# Mutating a minibinder against a DUF2947 protein

The target, a DUF2947 domain-containing protein from Oleispira, presented a site where tryptophans and phenylalanines lay among acidic and basic side chains. A binder had to cover these greasy rings while accommodating charges of both signs.

Target sequence: MKYLKLEDFDRAWIFRHKDLPLTDELKAAIKPYSEAVSNQLWSQYISQQAGHPSQFGTGDWPARNSAWQEKASWQDAWDSESNAMPELILEHLDWDDNTNVLFFYDSDRVVETSWKVFKQSWKNFLFFDDGPILLGKKRKQAVQFLQSGDFAIGQLPNK

Starting minibinder: MTPEELRAAVRKMSREQRIQLFEILEHWAARGSRAGRKFVDIVFDAIDDGPGPVTDEEFDAVVSDIISVEEAREVRRAR

The two are predicted to dock like this:
């Protein structure tokens, strides 16, 4: 099975958080992958060696300084009353609303949604903030959200 | 949420839900959450209590009360 039901995802509580309510329509668009498919996507797009961003080492592209162009604060926006994502992220990820996005927490937890839904639910996603990486399907841009409260914008490495 | 309210809520959960809640609170306690440290032992002590389960909504409400947006802000500001 490719997807978990949201109720079977062990972090699903973040999408039902009473302080950050999401409509049923938004929740229905948030699709966690099964562990097996998450492992495959992680190995394909992130790392064949590390299972979590805290374990990235030599040879993992997210550990390379050259992958990352610029950093700024995500935490200031997250703490604010506005639901707007940081402007630098929105400028870097100049995607159509219907772009499919993948949010990579670790090798066992990858979540699919649309860019439109992610922009409305990004604060929920970031309850877990220890290095998750946002990619778009068939896109080159990347964003990593660091536990320091900063994000980095960058790109997948060239082949 | 008070310790007494948490004890009452946890006793309604299944063992699996109490283990899940314990793991959530342990994760946040290890990262400096004051609320996590305050409540994690209550959940651990009650692991085998009660008939459960509660609904996902009831479970999530307990998690949200403990790991609130304000708690997340405090953890991050202390880093």

All structures and outcomes were computed, and none was checked by experiment. Each candidate was compared with the baseline, the best design up to that point.

## 1. Positions 24 and 72

The first candidate had phenylalanine in place of Ile24, which lay against target Trp13, and glycine in place of Ala72, which touched target Trp78 and Phe127. The pair was predicted to be deleterious, and no reliable complex emerged. The ring may have crowded Trp13, or glycine may have loosened the binder's fifth helix.

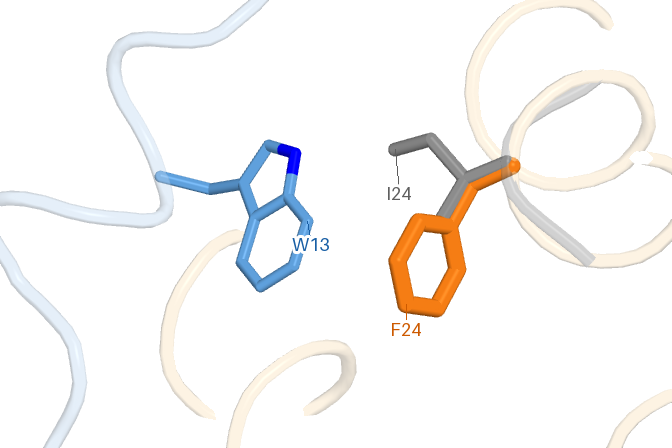
Phenylalanine in place of Ile24, overlaid on the baseline pose near Trp13, with the old side chain gray, the new one orange and the target blue. Only one of the repeated predictions is pictured each time, with dashes for its possible hydrogen bonds; the text follows the consensus of the predictions, so the two can differ.

## 2. Positions 67 and 76

Arginine was put in place of Ile67, which contacted target Trp13 and His17, and glutamate in place of Arg76, which met target Trp74, Gln75 and Leu126 and paired with Asp129. Predicted affinity fell, and the binding mode became uncertain. Charge beside Trp13 and an acid facing Asp129 were both plausible causes.

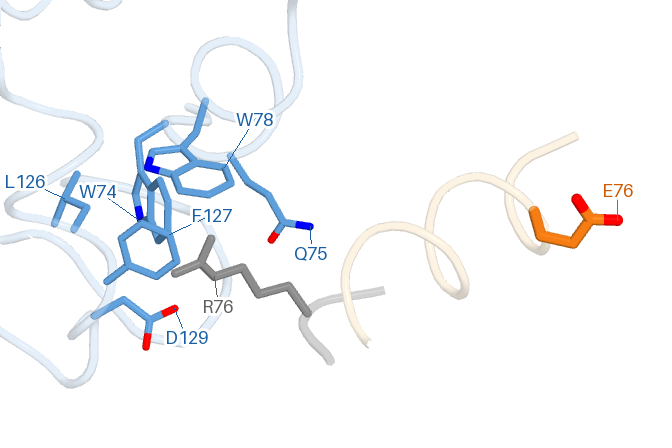
Glutamate in place of Arg76, overlaid on the baseline pose near target Trp74, Leu126 and Asp129.

## 3. Positions 69 and 73

This candidate carried glutamine in place of Val69, which nestled against target Asp19, Leu20 and Trp78, and lysine in place of Arg73, the partner of target Asp79. The calculation disfavored it and could not dock it convincingly. Polar glutamine may have suited the largely hydrophobic patch poorly.

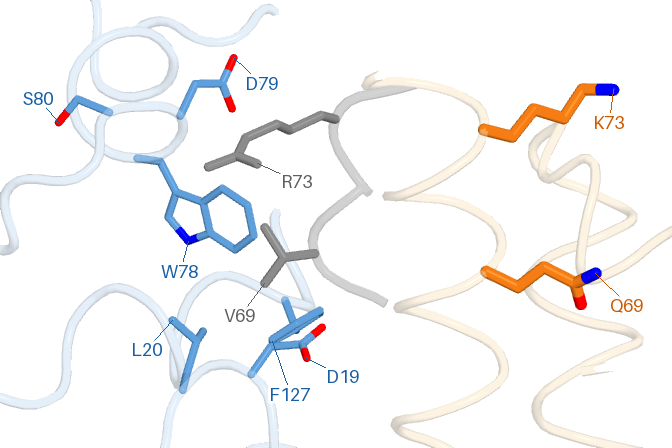
Glutamine and lysine in place of Val69 and Arg73, overlaid on the baseline pose near target Leu20, Trp78 and Asp79.

## 4. Positions 65 and 79

Tyrosine stood in place of Asp65, which paired with target Lys18, and asparagine in place of Arg79, which reached target Asp129 and Gln147. These mutations were predicted to diminish binding and left the binder's placement in doubt. Removing two salt bridges together was a likely reason.

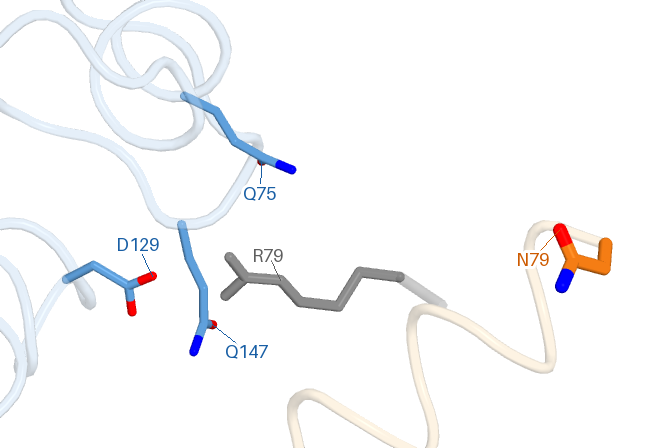
Asparagine in place of Arg79, overlaid on the baseline pose near target Gln75, Asp129 and Gln147.

## 5. Positions 6 and 28

Phenylalanine was introduced in place of Leu6, which had no lasting target contact, and in place of Trp28, which rested on target Phe127. The candidate was predicted to bind more tightly and became the baseline. Phe28 met target Trp13 and Phe128, and binder Arg76 gained Trp78, although the Asp65 salt bridge lapsed. The smaller ring perhaps fitted the aromatic cluster better, though Phe6 could also have contributed.

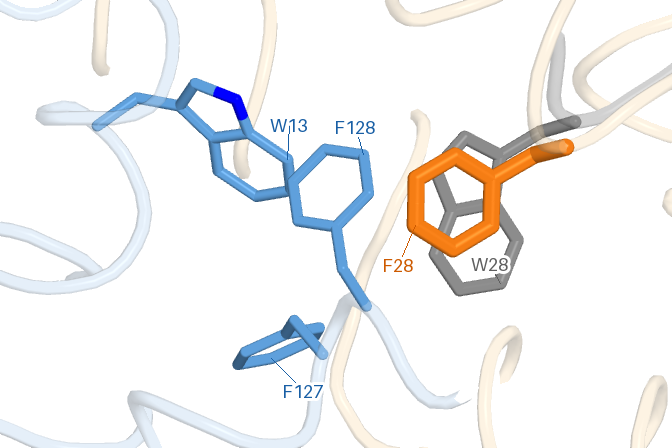
Phenylalanine in place of Trp28, with target Trp13, Phe127 and Phe128.

## 6. Positions 20 and 64

Valine went in place of Gln20, which hydrogen-bonded to the backbone of target Asp10, and aspartate in place of Ser64, which touched target His17. Predicted affinity fell sharply, with no dependable pose. The lost hydrogen bond or the cost of burying a charge might have mattered in this background.

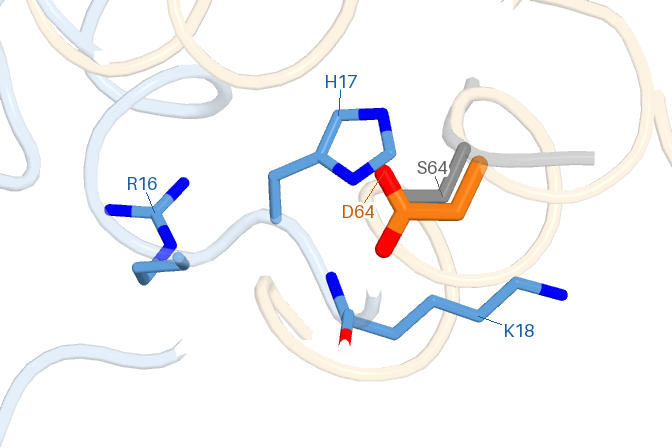
Aspartate in place of Ser64, overlaid on the baseline pose near target Arg16, His17 and Lys18.

## 7. Positions 64 and 73

Aspartate in place of Ser64, beside target His17, was combined with lysine in place of Arg73, which bound the side chain and backbone of target Asp79. The combination was predicted to be strongly deleterious. No trustworthy complex was obtained, so contacts could not show which mutation was responsible.

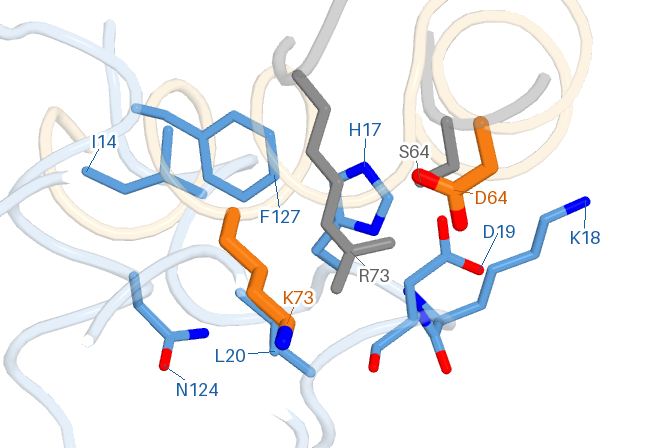
Aspartate and lysine in place of Ser64 and Arg73, overlaid on the baseline pose with target His17, Lys18, Asp19 and Phe127.

## 8. Positions 64 and 72

Here aspartate in place of Ser64, next to target His17, accompanied valine in place of Ala72, which faced target Trp78 and Phe127. Predicted affinity rose markedly, and both mutations were kept. Asp64 hydrogen-bonded to target Trp13 and the Lys18 backbone, Val72 retained both aromatic neighbors, and binder Asp56 gained a salt bridge with target Arg16. Given the two earlier Asp64 results, valine's extra bulk may have secured a pose in which the aspartate found partners.

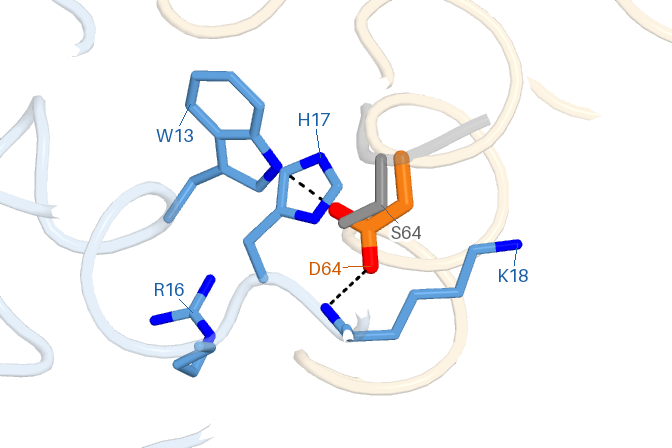
Aspartate in place of Ser64, with target Trp13, Arg16, His17 and Lys18.

## 9. Positions 19 and 34

Glutamate was installed in place of both Ile19 and Arg34, neither of which steadily touched the target. The calculation favored this candidate, making it the baseline. The glutamates made no persistent contacts either, so the interface did not explain the gain.

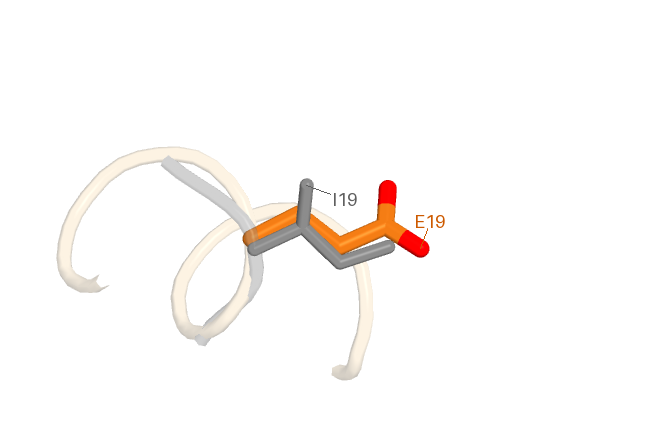
Glutamate in place of Ile19, with no target residue near enough to draw.

## 10. Positions 23 and 67

The mutations were glycine in place of Glu23, which lay near target Asp10 and paired with Arg109, and glutamine in place of Ile67, which contacted target Trp13 and His17. The candidate was predicted to bind much more weakly. Gln67 kept those contacts, but Gly23 made none, and the bridge from binder Asp56 to target Arg16 disappeared despite some gains elsewhere. Glycine may have destabilized the second helix, and glutamine probably covered Trp13 less well.

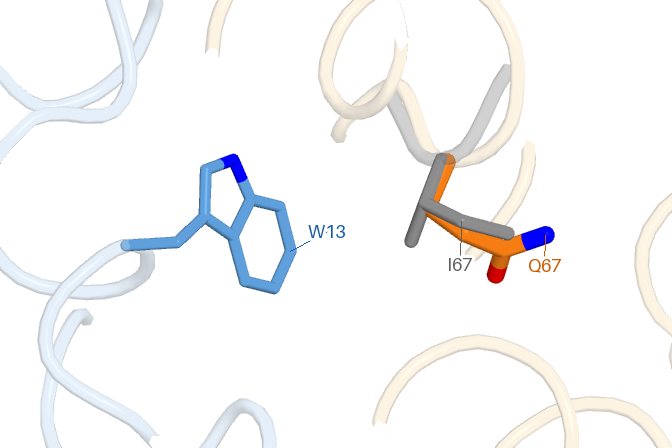
Glutamine in place of Ile67, beside target Trp13.

## 11. Positions 20 and 57

Valine was tried in place of Gln20, which by then merely rested against target Asp10, with alanine in place of Glu57, which lacked a steady partner. The pair was predicted to boost binding and was carried forward. Val20 still touched Asp10, while Ala57 stayed free. Unlike in candidate 6, valine had no hydrogen bond to displace, which perhaps made it acceptable.

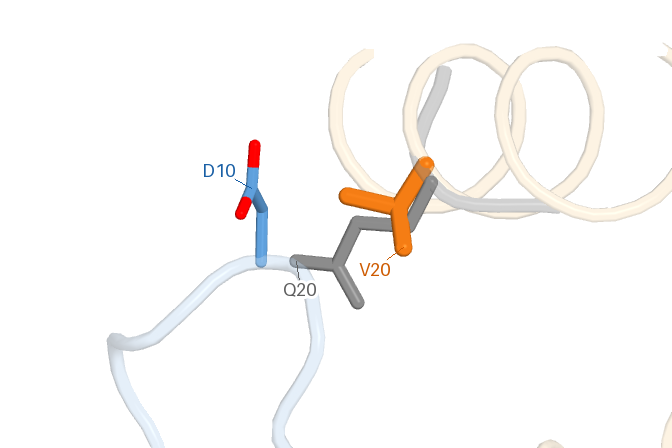
Valine in place of Gln20, beside target Asp10.

## 12. Positions 12 and 73

Arginine in place of Lys12, which made no regular target contact, was paired with lysine in place of Arg73, which held target Asp79. Predicted affinity declined. Lys73 kept the hydrogen bond to the Asp79 backbone and also touched target Trp78, so the contacts offered no clear explanation.

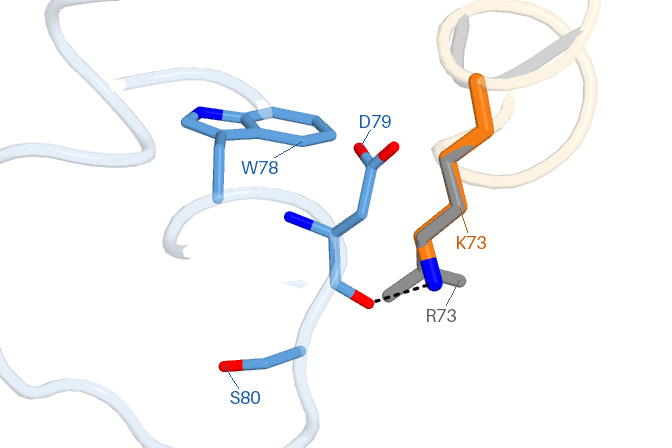
Lysine in place of Arg73, with target Trp78, Asp79 and Ser80.

## 13. Positions 50 and 73

This candidate had proline in place of Gly50, a loop residue with no stable target contact, and lysine in place of Arg73, at target Asp79. It was strongly disfavored by the calculation. Lys73 made the same contacts as in candidate 12, so the larger loss may have reflected proline straining the loop.

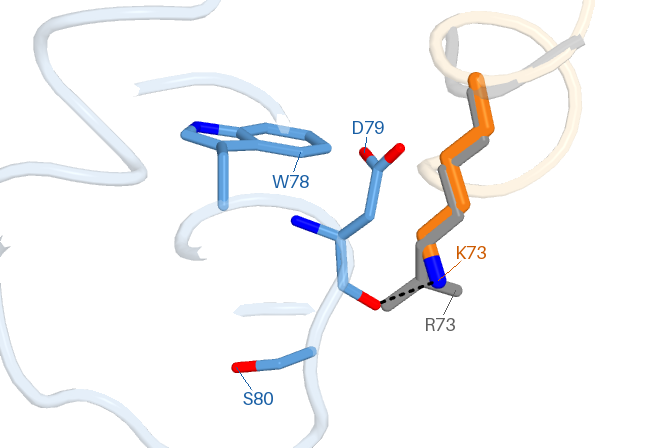
Lysine in place of Arg73 in the Pro50 candidate, with target Trp78, Asp79 and Ser80.

## 14. Positions 28 and 63

Isoleucine was used in place of Phe28, which touched target Trp13, Phe127 and Phe128, and proline in place of Val63, another neighbor of Trp13. These were predicted to diminish binding greatly, and no credible pose remained. Proline probably distorted the fourth helix, while isoleucine offered no ring to the aromatic cluster.

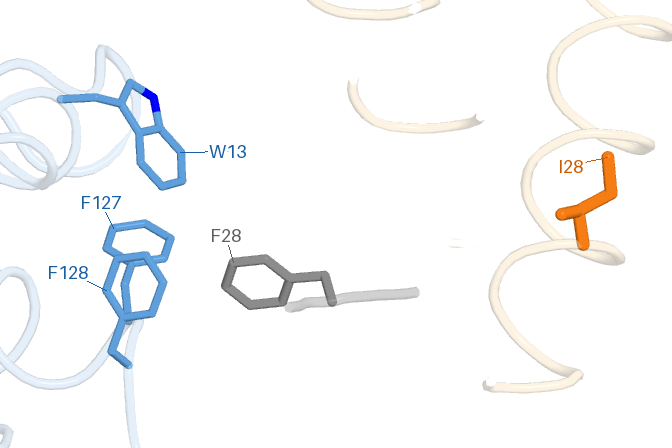
Isoleucine in place of Phe28, overlaid on the baseline pose near target Trp13, Phe127 and Phe128.

## 15. Positions 31 and 60

Lysine went in place of Arg31, which paired with target Asp130, and arginine in place of Asp60, which paired with target Arg16. A large drop in affinity was predicted. Lys31 bridged to both Asp129 and Asp130, but Arg60 faced the like-charged Arg16, and binder residues 20, 23 and 28 each lost a contact. Repulsion at position 60 was the likelier cause.

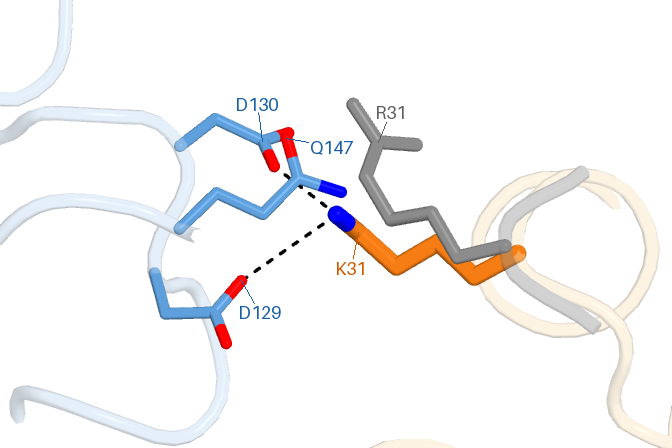
Lysine in place of Arg31, with target Asp129, Asp130 and Gln147.

## 16. Positions 22 and 53

Tyrosine in place of Phe22 and serine in place of Pro53 altered two positions without sustained target contacts. The pair was predicted to be beneficial and was retained. Neither new residue engaged the target, but binder Asp65 regained its bridge to target Lys18, while Phe28 lost Trp13. Any effect was presumably indirect.

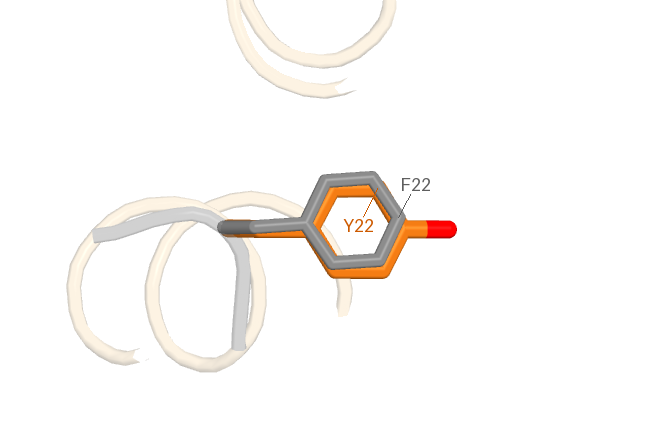
Tyrosine in place of Phe22, with no target residue within drawing range.

## The best design and the target's preferences

Candidate 16, which also carried the mutations of candidates 5, 8, 9 and 11, was best overall. It was predicted to bind far more tightly than the starting design, through a confidently modelled interface.

Final sequence: MTPEEFRAAVRKMSREQREVLYEILEHFAARGSEAGRKFVDIVFDAIDDGPGSVTDAEFDAVVDDIISVEEVREVRRAR

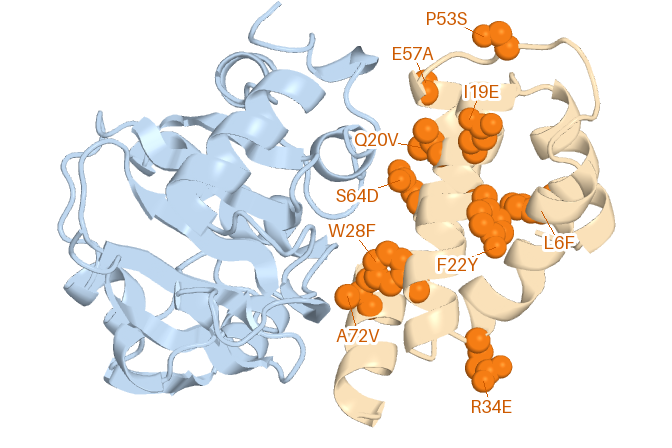
The final complex, with the target pale blue, the binder pale orange and the mutated side chains as orange spheres.

The predictions favored hydrophobic cover for the target's rings: binder Ile24, Val63 and Ile67 on Trp13, Phe28 on Phe127, and Val69 and Val72 on Trp78 and Phe127. Around this core they favored binder acids at 56 and 60 for target Arg16 and at 65 for Lys18, with Asp64 as a hydrogen-bond acceptor when accompanied by Val72. Binder arginines at 31, 73, 76 and 79 served target Asp130, Asp79, Asp129 and Gln147, respectively.

The calculation disfavored candidates with reversed charges at 60 or 76, polar residues at 67 or 69, or glycine or proline introduced into interface helices, as well as every candidate with lysine at 73. Because mutations always came in pairs, these single-position preferences remained inferences.